Side-chain swaps in a minibinder against an Arcticibacter receiver domain

The surface our binder covers is a helix face and a neighbouring loop, where a patch of hydrophobic side chains is bordered by acidic ones. It belongs to a response regulator receiver domain-containing protein from Arcticibacter.

Target sequence: MTKKVVIIERDRDILEVVSYILVDAGYAVSAIGPEDVTLEYIISEKPNLILLDVINISKEGTALCKAIKDNPELGKIPVVALSTHLKPQLIKETCADDVMKKPFDIDELLQIVEEHI

Starting minibinder, 65 residues: MSEREERRLEALERMIDWVLEKLAIKLELAEDDPAAARRARYKMRRFRRMRDNVRRRRAELAASQ

Predicted complex (target, then binder):
């Protein structure tokens, strides 16, 4: 069974590049901007892992992660946060299962996806 | 504009280069599949444009520093 990753990221170049890398590695990928994503969308995609961009430790990114974790249909799905602005205090507030610092390289991306998916 | 943006663009360019190498291999392997070859060429054009844009943005940052 092919494992599926949902990527939630504002930068369209990152979305397209990361999607290609993950598809090449054998994953199914659904990519979407944070302005378009809903919990219903994520439920319908049935991902095994969610990559979630948290821009500037934004309230929107943090709220989405909490909503995912609080949802009975989604709460067990691993969430890996992508962020350029991680501080120890704020990491505790994200609800994510792990964090990857931006910028990252391909090996870091593939390793963290494999670890959690 | 900052050192952070330069590092971001540099990492992005490396990822684009990797994707373009993979697409070139797919194109070579698509000898007997014209539809696959067309899809690979289309994607290569898109990622080359993305790389050109990233290179321009990096050059602009270097000029302002």
């Amino acid at each position: 069974m092919t494992k599926k990753v949902v990527i939630i990221e504002r930068d369209r170049d990152i979305l397209e590049v990361v999607s290609y890398i993950l598809v090449d590695a054998g994953y199914a990928v659904s990519a979407i901007g944070p302005e378009d994503v809903t919990l219903e969308y994520i439920i319908s995609e049935k991902p095994n892992l969610i990559l979630l961009d948290v821009i500037n430790i934004s309230k929107e990114g943090t709220a989405l992660c909490k909503a995912i974790k609080d949802n009975p249909e989604l709460g067990k799905i691993p969430v890996v946060a992508l962020s350029t602005h991680l501080k120890p205090q704020l990491i505790k507030e994200t609800c994510a299962d792990d964090v990857m610092k931006k910028p990252f390289d391909i090996d870091e991306l593939l390793q963290i996806v494999e670890e959690h998916i | 504009m900052s050192e952070r943006e330069e590092r971001r663009l540099e990492a992005l360019e490396r990822m684009i280069d990797w994707v373009l190498e993979k697409l070139a291999i797919k194109l070579e392997l698509a000898e007997d599949d014209p539809a696959a070859a067309r899809r690979a060429r289309y994607k290569m054009r898109r990622f080359r444009r993305m790389r050109d844009n990233v290179r321009r943005r990096r050059a602009e940052l270097a000029a302002s520093q």

The target's Val17, Tyr20, Ile21, Pro103, Phe104 and Ile106 form the patch, with Asp11, Asp13, Glu16 and Asp24 around it. The binder lays two helices across this surface. Every structure here is computed, and every change in binding is a model's judgement of a predicted interface, not a measurement. Each mutant is made from, and compared with, the best design so far, which we call the incumbent.

1. After the swaps Lys26Phe and Phe47Leu, does binding to the target go down? Prediction: Yes, it goes down sharply. On the binder's second helix, Phe47 lies against the target's Glu16, Val17 and Tyr20, whereas leucine only grazes Val17. On the first helix, Lys26 brushes the target's Tyr20 and Asp24, and phenylalanine there finds no lasting partner. Losing the broad ring at position 47 is the likelier cause, though the two swaps are not separated.

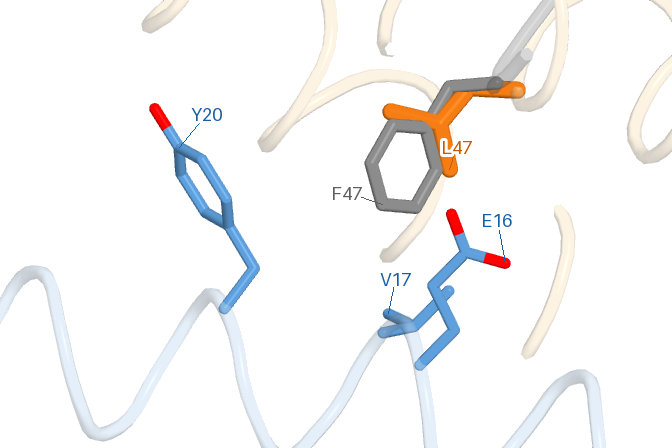
Phe47Leu beside the target's Glu16, Val17 and Tyr20, with the old side chain in gray, the new one in orange and target residues in blue. Each close-up shows one of several predicted models, with close polar atoms joined by dashes; a bond that most other predictions lack is treated as absent in the text.

2. Rank the mutant carrying Arg4Thr, Trp18Lys, Lys26Gly and Met50Arg against the incumbent: which binds more strongly? Prediction: The incumbent does, by a wide margin. The binder's Trp18 covers the target's Ile21, Asp24 and Ile106, but lysine keeps only Ile106. Thr4 loses a hydrogen bond to the backbone of the target's Thr84, and Gly26 has no lasting contact. Arg50 forms salt bridges with the target's Asp13 and Glu16 while giving up Val17. Other contacts shift too, but it seems that new charge pairs cannot repay the lost hydrophobic cover.

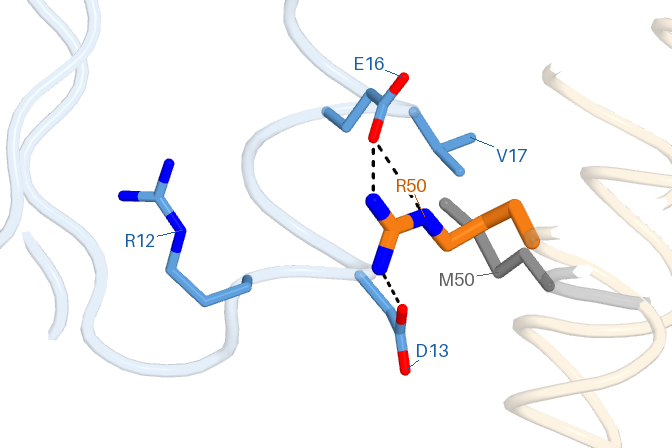
Met50Arg with the target's Arg12, Asp13, Glu16 and Val17.

3. Can you tell me whether Arg8Met, Met15Phe, Ile16Trp and Met50Phe damage the interface? Prediction: Yes, binding likely suffers badly. The mutant cannot be placed reliably on the target, so we have only the old contacts to reason from. The binder's Met15 nestles among the target's Val17, Ile21, Phe104 and Ile106, and its Ile16 and Met50 also reach that valine. Three aromatic rings may overcrowd this spot. Methionine at position 8 also cannot keep arginine's salt bridge to the target's Asp11.

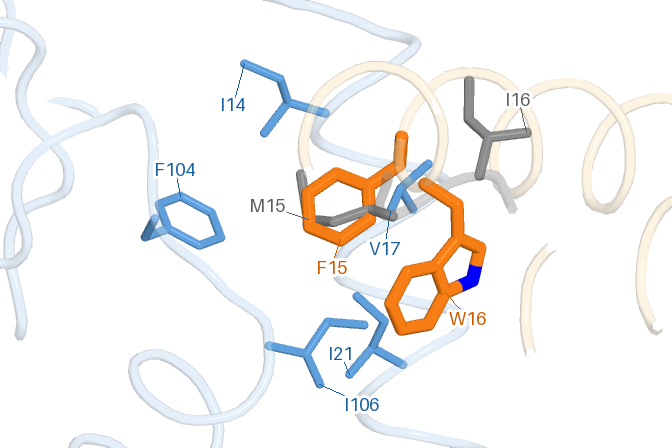
Met15Phe and Ile16Trp with the target's Ile14, Val17, Ile21, Phe104 and Ile106.

4. Are Arg4Gln, Arg7Tyr, Ala11Asn and Leu23Asn likely to hurt the interaction? Prediction: Yes, they likely hurt it a great deal. Gln4 lets go of the target's Thr84, and Tyr7, like the arginine before it, only skims the target's Pro103. Yet hydrogen bonds appear, from the binder's Asn11 to the backbone of the target's Phe104, and from its Asn23 and Lys26 to the target's Tyr20. Polar groups must shed water to make such bonds, which may leave them a poor trade for nonpolar alanine and leucine.

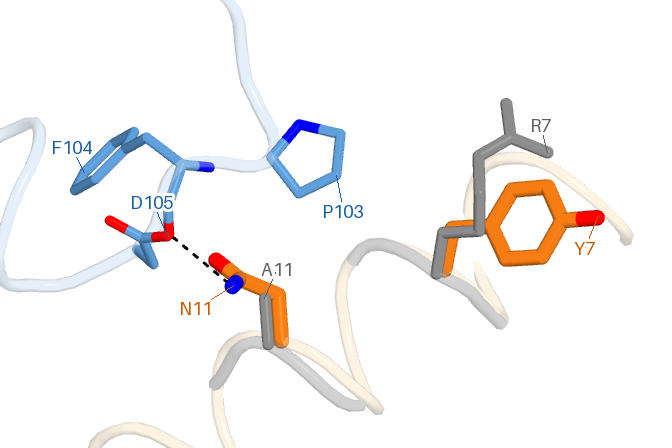
Ala11Asn and Arg7Tyr beside the target's Pro103, Phe104 and Asp105.

5. Does the mutant with Ala11Gly and Met50Phe lose affinity? Prediction: Yes, much affinity is lost. No trustworthy arrangement of the complex emerges. In the incumbent, Ala11 rests on the target's Pro103, and Met50 runs along the target's Asp13, Glu16 and Val17. Glycine removes a methyl group and tends to loosen a helix, while phenylalanine cannot bend to a surface as methionine does. Either could be responsible.

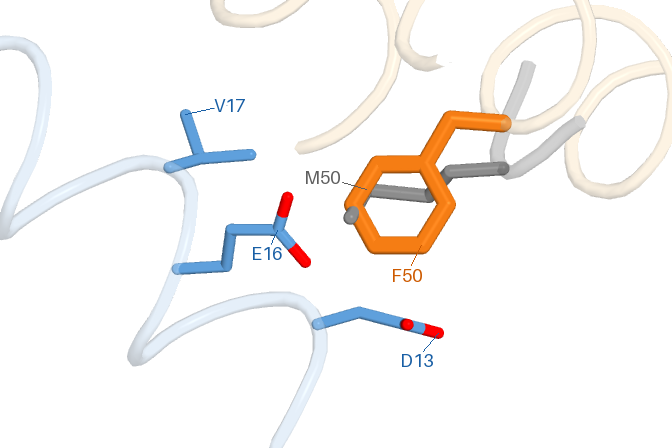
Met50Phe with the target's Asp13, Glu16 and Val17.

6. After Met15Leu, Lys22Arg, Lys26His and Arg46Lys, does binding go down? Prediction: No, it goes up instead. Leu15 keeps the target's Val17 and Ile106, trading Ile21 and Phe104 for Asp105, while the binder's Val19 picks up the target's Ile21. Arg22 and Lys46 preserve the salt bridges to the target's Asp24 and Glu16, respectively, and His26 makes no persistent contact. The swaps largely conserve the interface chemistry, and the contacts do not show which one helps. This mutant becomes the incumbent, and all four swaps carry forward.

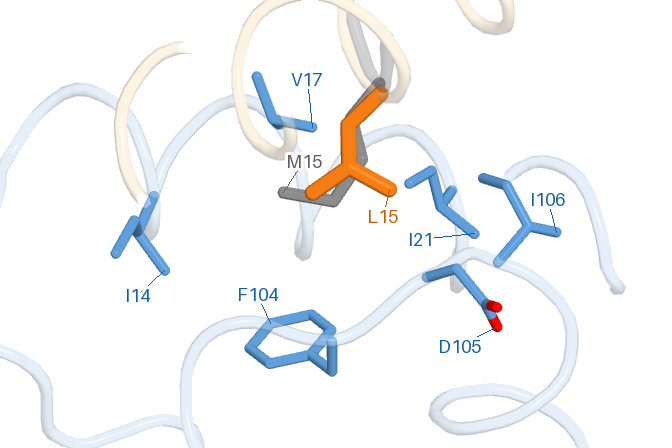
Met15Leu among the target's Ile14, Val17, Ile21, Phe104, Asp105 and Ile106.

7. Which binds more strongly, the new incumbent or its mutant with Leu15Lys, Ile16Pro, Lys46Arg and Phe47Lys? Prediction: The incumbent, by far. The mutant's placement is uncertain, but chemistry suggests reasons. Lysines at binder positions 15 and 47 bring charge to the hydrophobic patch around the target's Val17, and proline at 16 interrupts the first helix's backbone hydrogen bonds. Arg46 is the least suspect, since it pairs with the target's Glu16 in the starting design.

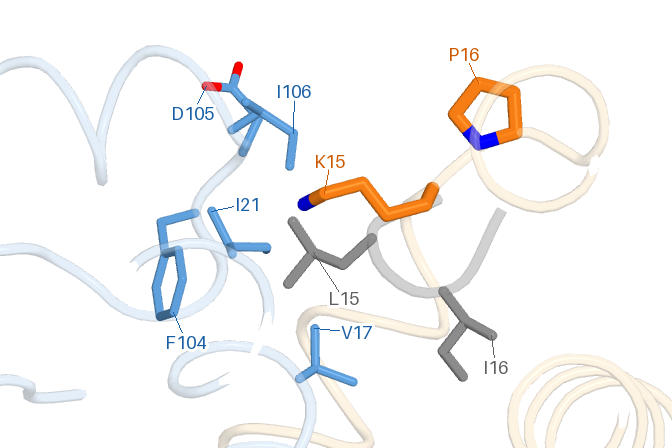
Leu15Lys and Ile16Pro, with the mutant laid onto the earlier design's pose, near the target's Val17, Ile21, Phe104, Asp105 and Ile106.

8. Would you say that Arg7Met, Leu12Ile, Leu15Phe and Arg22Gln damage the interface? Prediction: Yes, binding likely suffers severely. There is no dependable structure from which to read new contacts. Gln22 lacks the charge for a salt bridge to the target's Asp24, and Ile12 changes the shape of a side chain lying on the target's Asp13. Phenylalanine at binder position 15 again accompanies a large predicted loss, which hints at limited room there without proving it.

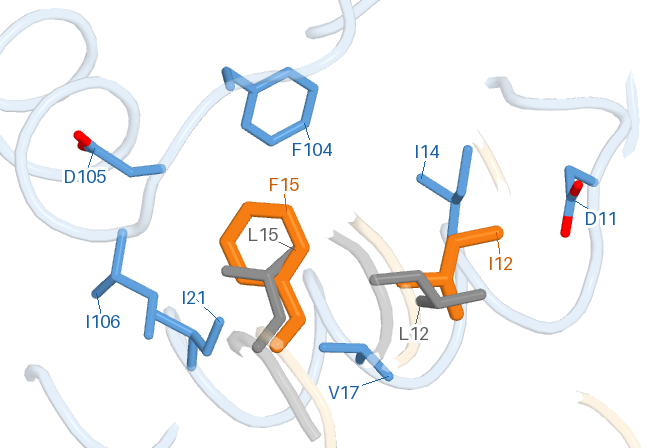
Leu15Phe and Leu12Ile with target residues including Asp11, Ile14, Val17, Ile21 and Phe104.

9. Should we expect Arg7Lys, Arg8His, Leu15Ile and Arg22Phe to hurt the interaction? Prediction: Yes, they likely hurt it greatly. Here too the model settles on no convincing complex. The binder gives up the arginines that pair with the target's Asp11 and Asp24. Its Ile15 is still hydrophobic, but branches closer to the backbone than leucine and may fit less well between the target's Val17 and Ile106. We cannot divide the blame.

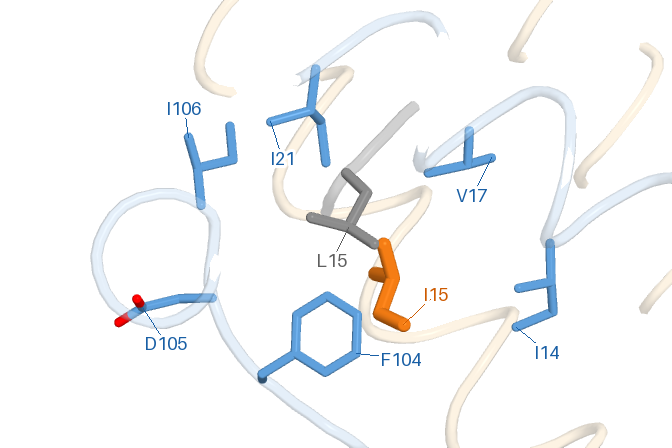
Leu15Ile among the target's Ile14, Val17, Ile21, Phe104, Asp105 and Ile106.

10. Does the mutant with Arg8Gln, Leu15Met, Arg22Lys and Lys46Arg lose affinity? Prediction: No, affinity is roughly preserved. Three swaps restore starting residues: Met15 again reaches the target's Val17, Ile21, Phe104 and Ile106, and Lys22 and Arg46 keep their salt bridges. Gln8 drops the pairing with the target's Asp11 and leans on Pro103, a contact the binder's Ala11 loses. The Asp11 salt bridge therefore looks dispensable. With no clear gain, the incumbent stays.

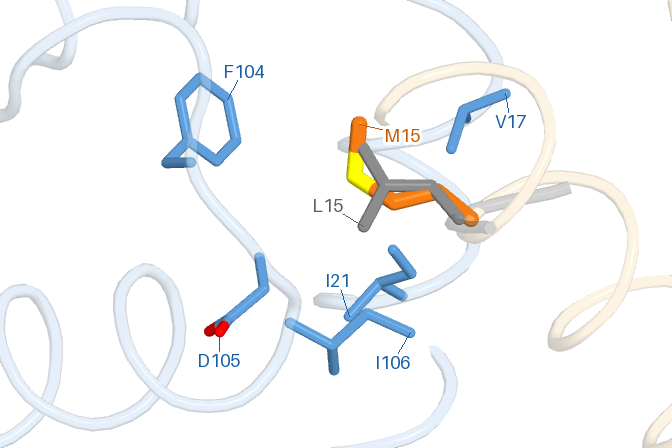
Leu15Met with the target's Val17, Ile21, Phe104, Asp105 and Ile106.

11. After Leu12Ala, Leu15Asn, Ile16Leu and Lys46Met, does binding go down? Prediction: Yes, it falls steeply. The binder now sits differently on the target. Its residues 12 and 15 move over to the target's Tyr20, and its Leu16 only brushes the target's Val17 and Ile106. Position 46 leaves the target's Glu16 for Ile14, Pro103 and Phe104. Stripping two leucines from the first helix plausibly removes what holds the original orientation.

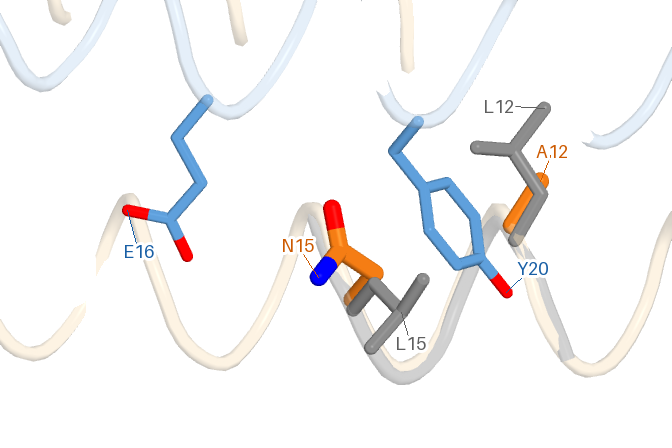
Leu15Asn and Leu12Ala, with the old binder laid onto the new pose, beside the target's Glu16 and Tyr20.

12. Rank Ile16Asn with Phe47Leu against the incumbent: which binds more strongly? Prediction: The incumbent binds far more strongly. The mutant's position is too doubtful to interpret. Phe47Leu features in a large predicted loss for the second time, supporting the idea that the ring is needed across the target's Glu16, Val17 and Tyr20. Still, the binder's Ile16, though it hardly reaches the target's Val17, may support the fold in a way asparagine cannot.

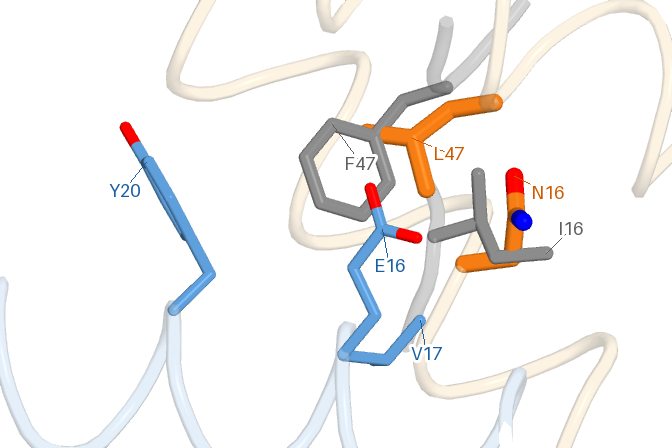
Phe47Leu and Ile16Asn with the target's Glu16, Val17 and Tyr20.

13. Can you tell whether Leu12Asn and Ile16Val damage the interface? Prediction: Yes, binding likely suffers heavily. Val16 grazes the target's Val17 much as isoleucine does, but Asn12 loses leucine's hold on the target's Asp13. Elsewhere, the binder's Arg8 parts from the target's Asp11, and its His26 gains a hydrogen bond to the target's Tyr20. Position 12 is the stronger suspect, although both new residues favor a helix less than those they replace.

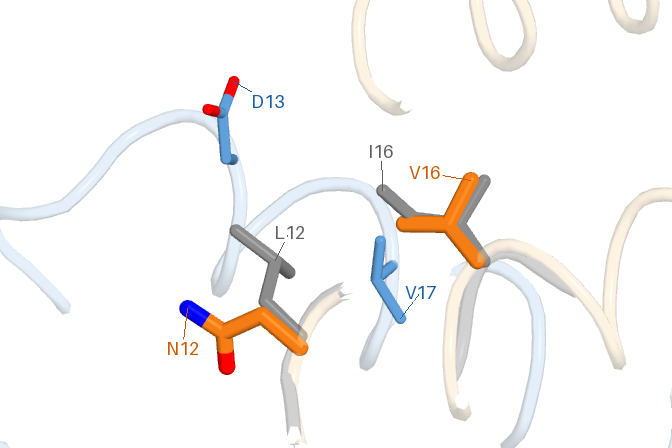
Leu12Asn and Ile16Val beside the target's Asp13 and Val17.

14. Are Arg8Glu and Trp18Tyr likely to hurt the interaction? Prediction: No, they should actually help. Glu8 gives up the salt bridge to the target's Asp11 and only skims Thr84 and Pro103. Tyr18 covers the target's Ile21 and Ile106, as tryptophan does. Meanwhile the binder's Leu15 gains the target's Ile21, and its Arg22 settles against the target's Asp24. A smaller ring may let these neighbours sit closer, but neither swap is tested alone. Both carry forward in the new incumbent.

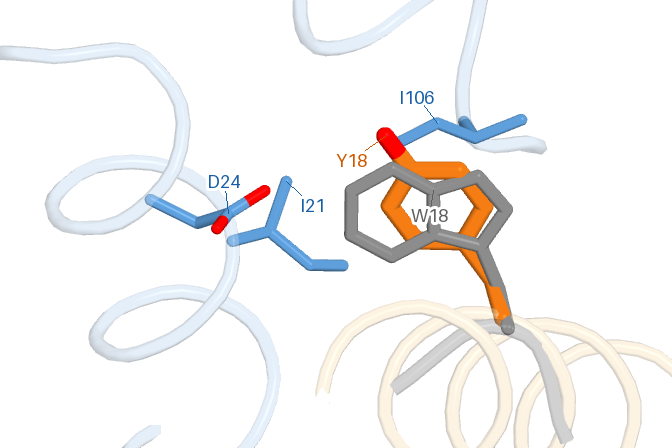
Trp18Tyr with the target's Ile21, Asp24 and Ile106.

15. Does the mutant with Tyr18Phe and Val19Ala lose affinity? Prediction: No, affinity is about the same. Phe18 keeps the target's Ile21 and Ile106, suggesting that the ring matters more than the hydroxyl. Ala19 still meets the target's Tyr20 but falls short of Ile21. The binder's Arg22 gains contact with that tyrosine, while its Met50 slips off the target's Val17. Neither swap is kept.

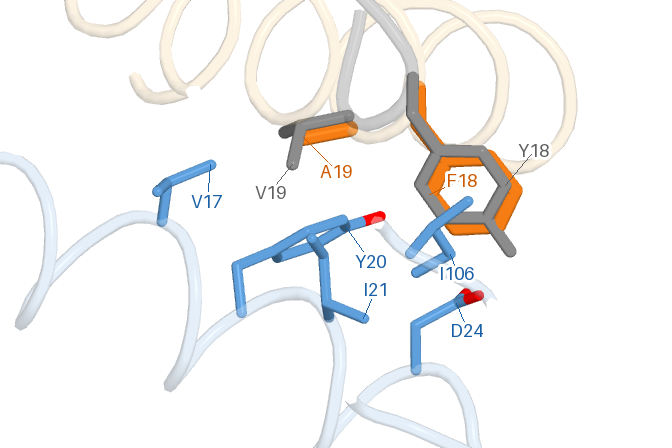
Tyr18Phe and Val19Ala with the target's Val17, Tyr20, Ile21, Asp24 and Ile106.

16. After Glu6Leu and Val19Ala, does binding go down? Prediction: No, it stays about level. Binder position 6 makes no lasting contact with the target as either residue, and Ala19 comes with the same contact changes as in the previous mutant. Two level results suggest that position 19 tolerates a smaller nonpolar side chain. The incumbent remains.

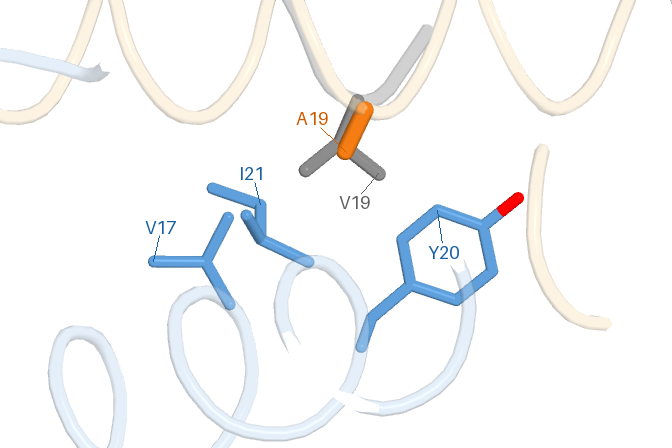
Val19Ala beside the target's Val17, Tyr20 and Ile21.

The best design overall is mutant 14, which is predicted to bind far better than the start. It carries Arg8Glu, Met15Leu, Trp18Tyr, Lys22Arg, Lys26His and Arg46Lys, and its interface is modelled with confidence.

Final sequence: MSEREERELEALERLIDYVLERLAIHLELAEDDPAAARRARYKMRKFRRMRDNVRRRRAELAASQ

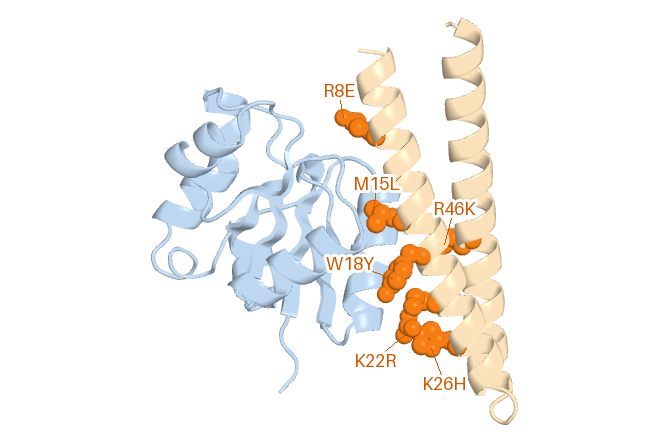
The whole final complex, with the target in pale blue, the binder in pale orange and the side chains that differ from the start as orange spheres.

So what does this target want from a binder? Since the swaps come in groups, each lesson is an inference, but the predictions favor a closely fitted hydrophobic centre. On the binder's first helix, that means leucine or methionine at 15, among the target's Val17, Ile21, Phe104 and Ile106, and an aromatic ring at 18, with tyrosine and phenylalanine looking comparable. Around these, the binder's Ala11 rests on the target's Pro103 and its Leu12 on the target's Asp13, while its Leu23 and a valine or alanine at 19 meet the target's Tyr20. On the second helix, the predictions favor keeping Phe47 and Met50 over the target's Glu16 and Val17.

At the rim, they favor arginine or lysine at binder position 22, facing the target's Asp24, which also takes a hydrogen bond from the binder's His26 in the final model. Either basic residue seems acceptable at 46, and position 8 needs no salt bridge. They disfavor designs that put charged or polar residues on the hydrophobic patch, crowd rings into positions 15, 16 and 50, shrink Phe47, or place glycine or proline in the first helix. Where mutants give up nonpolar side chains in the interface, extra hydrogen bonds and salt bridges do not rescue the predicted binding.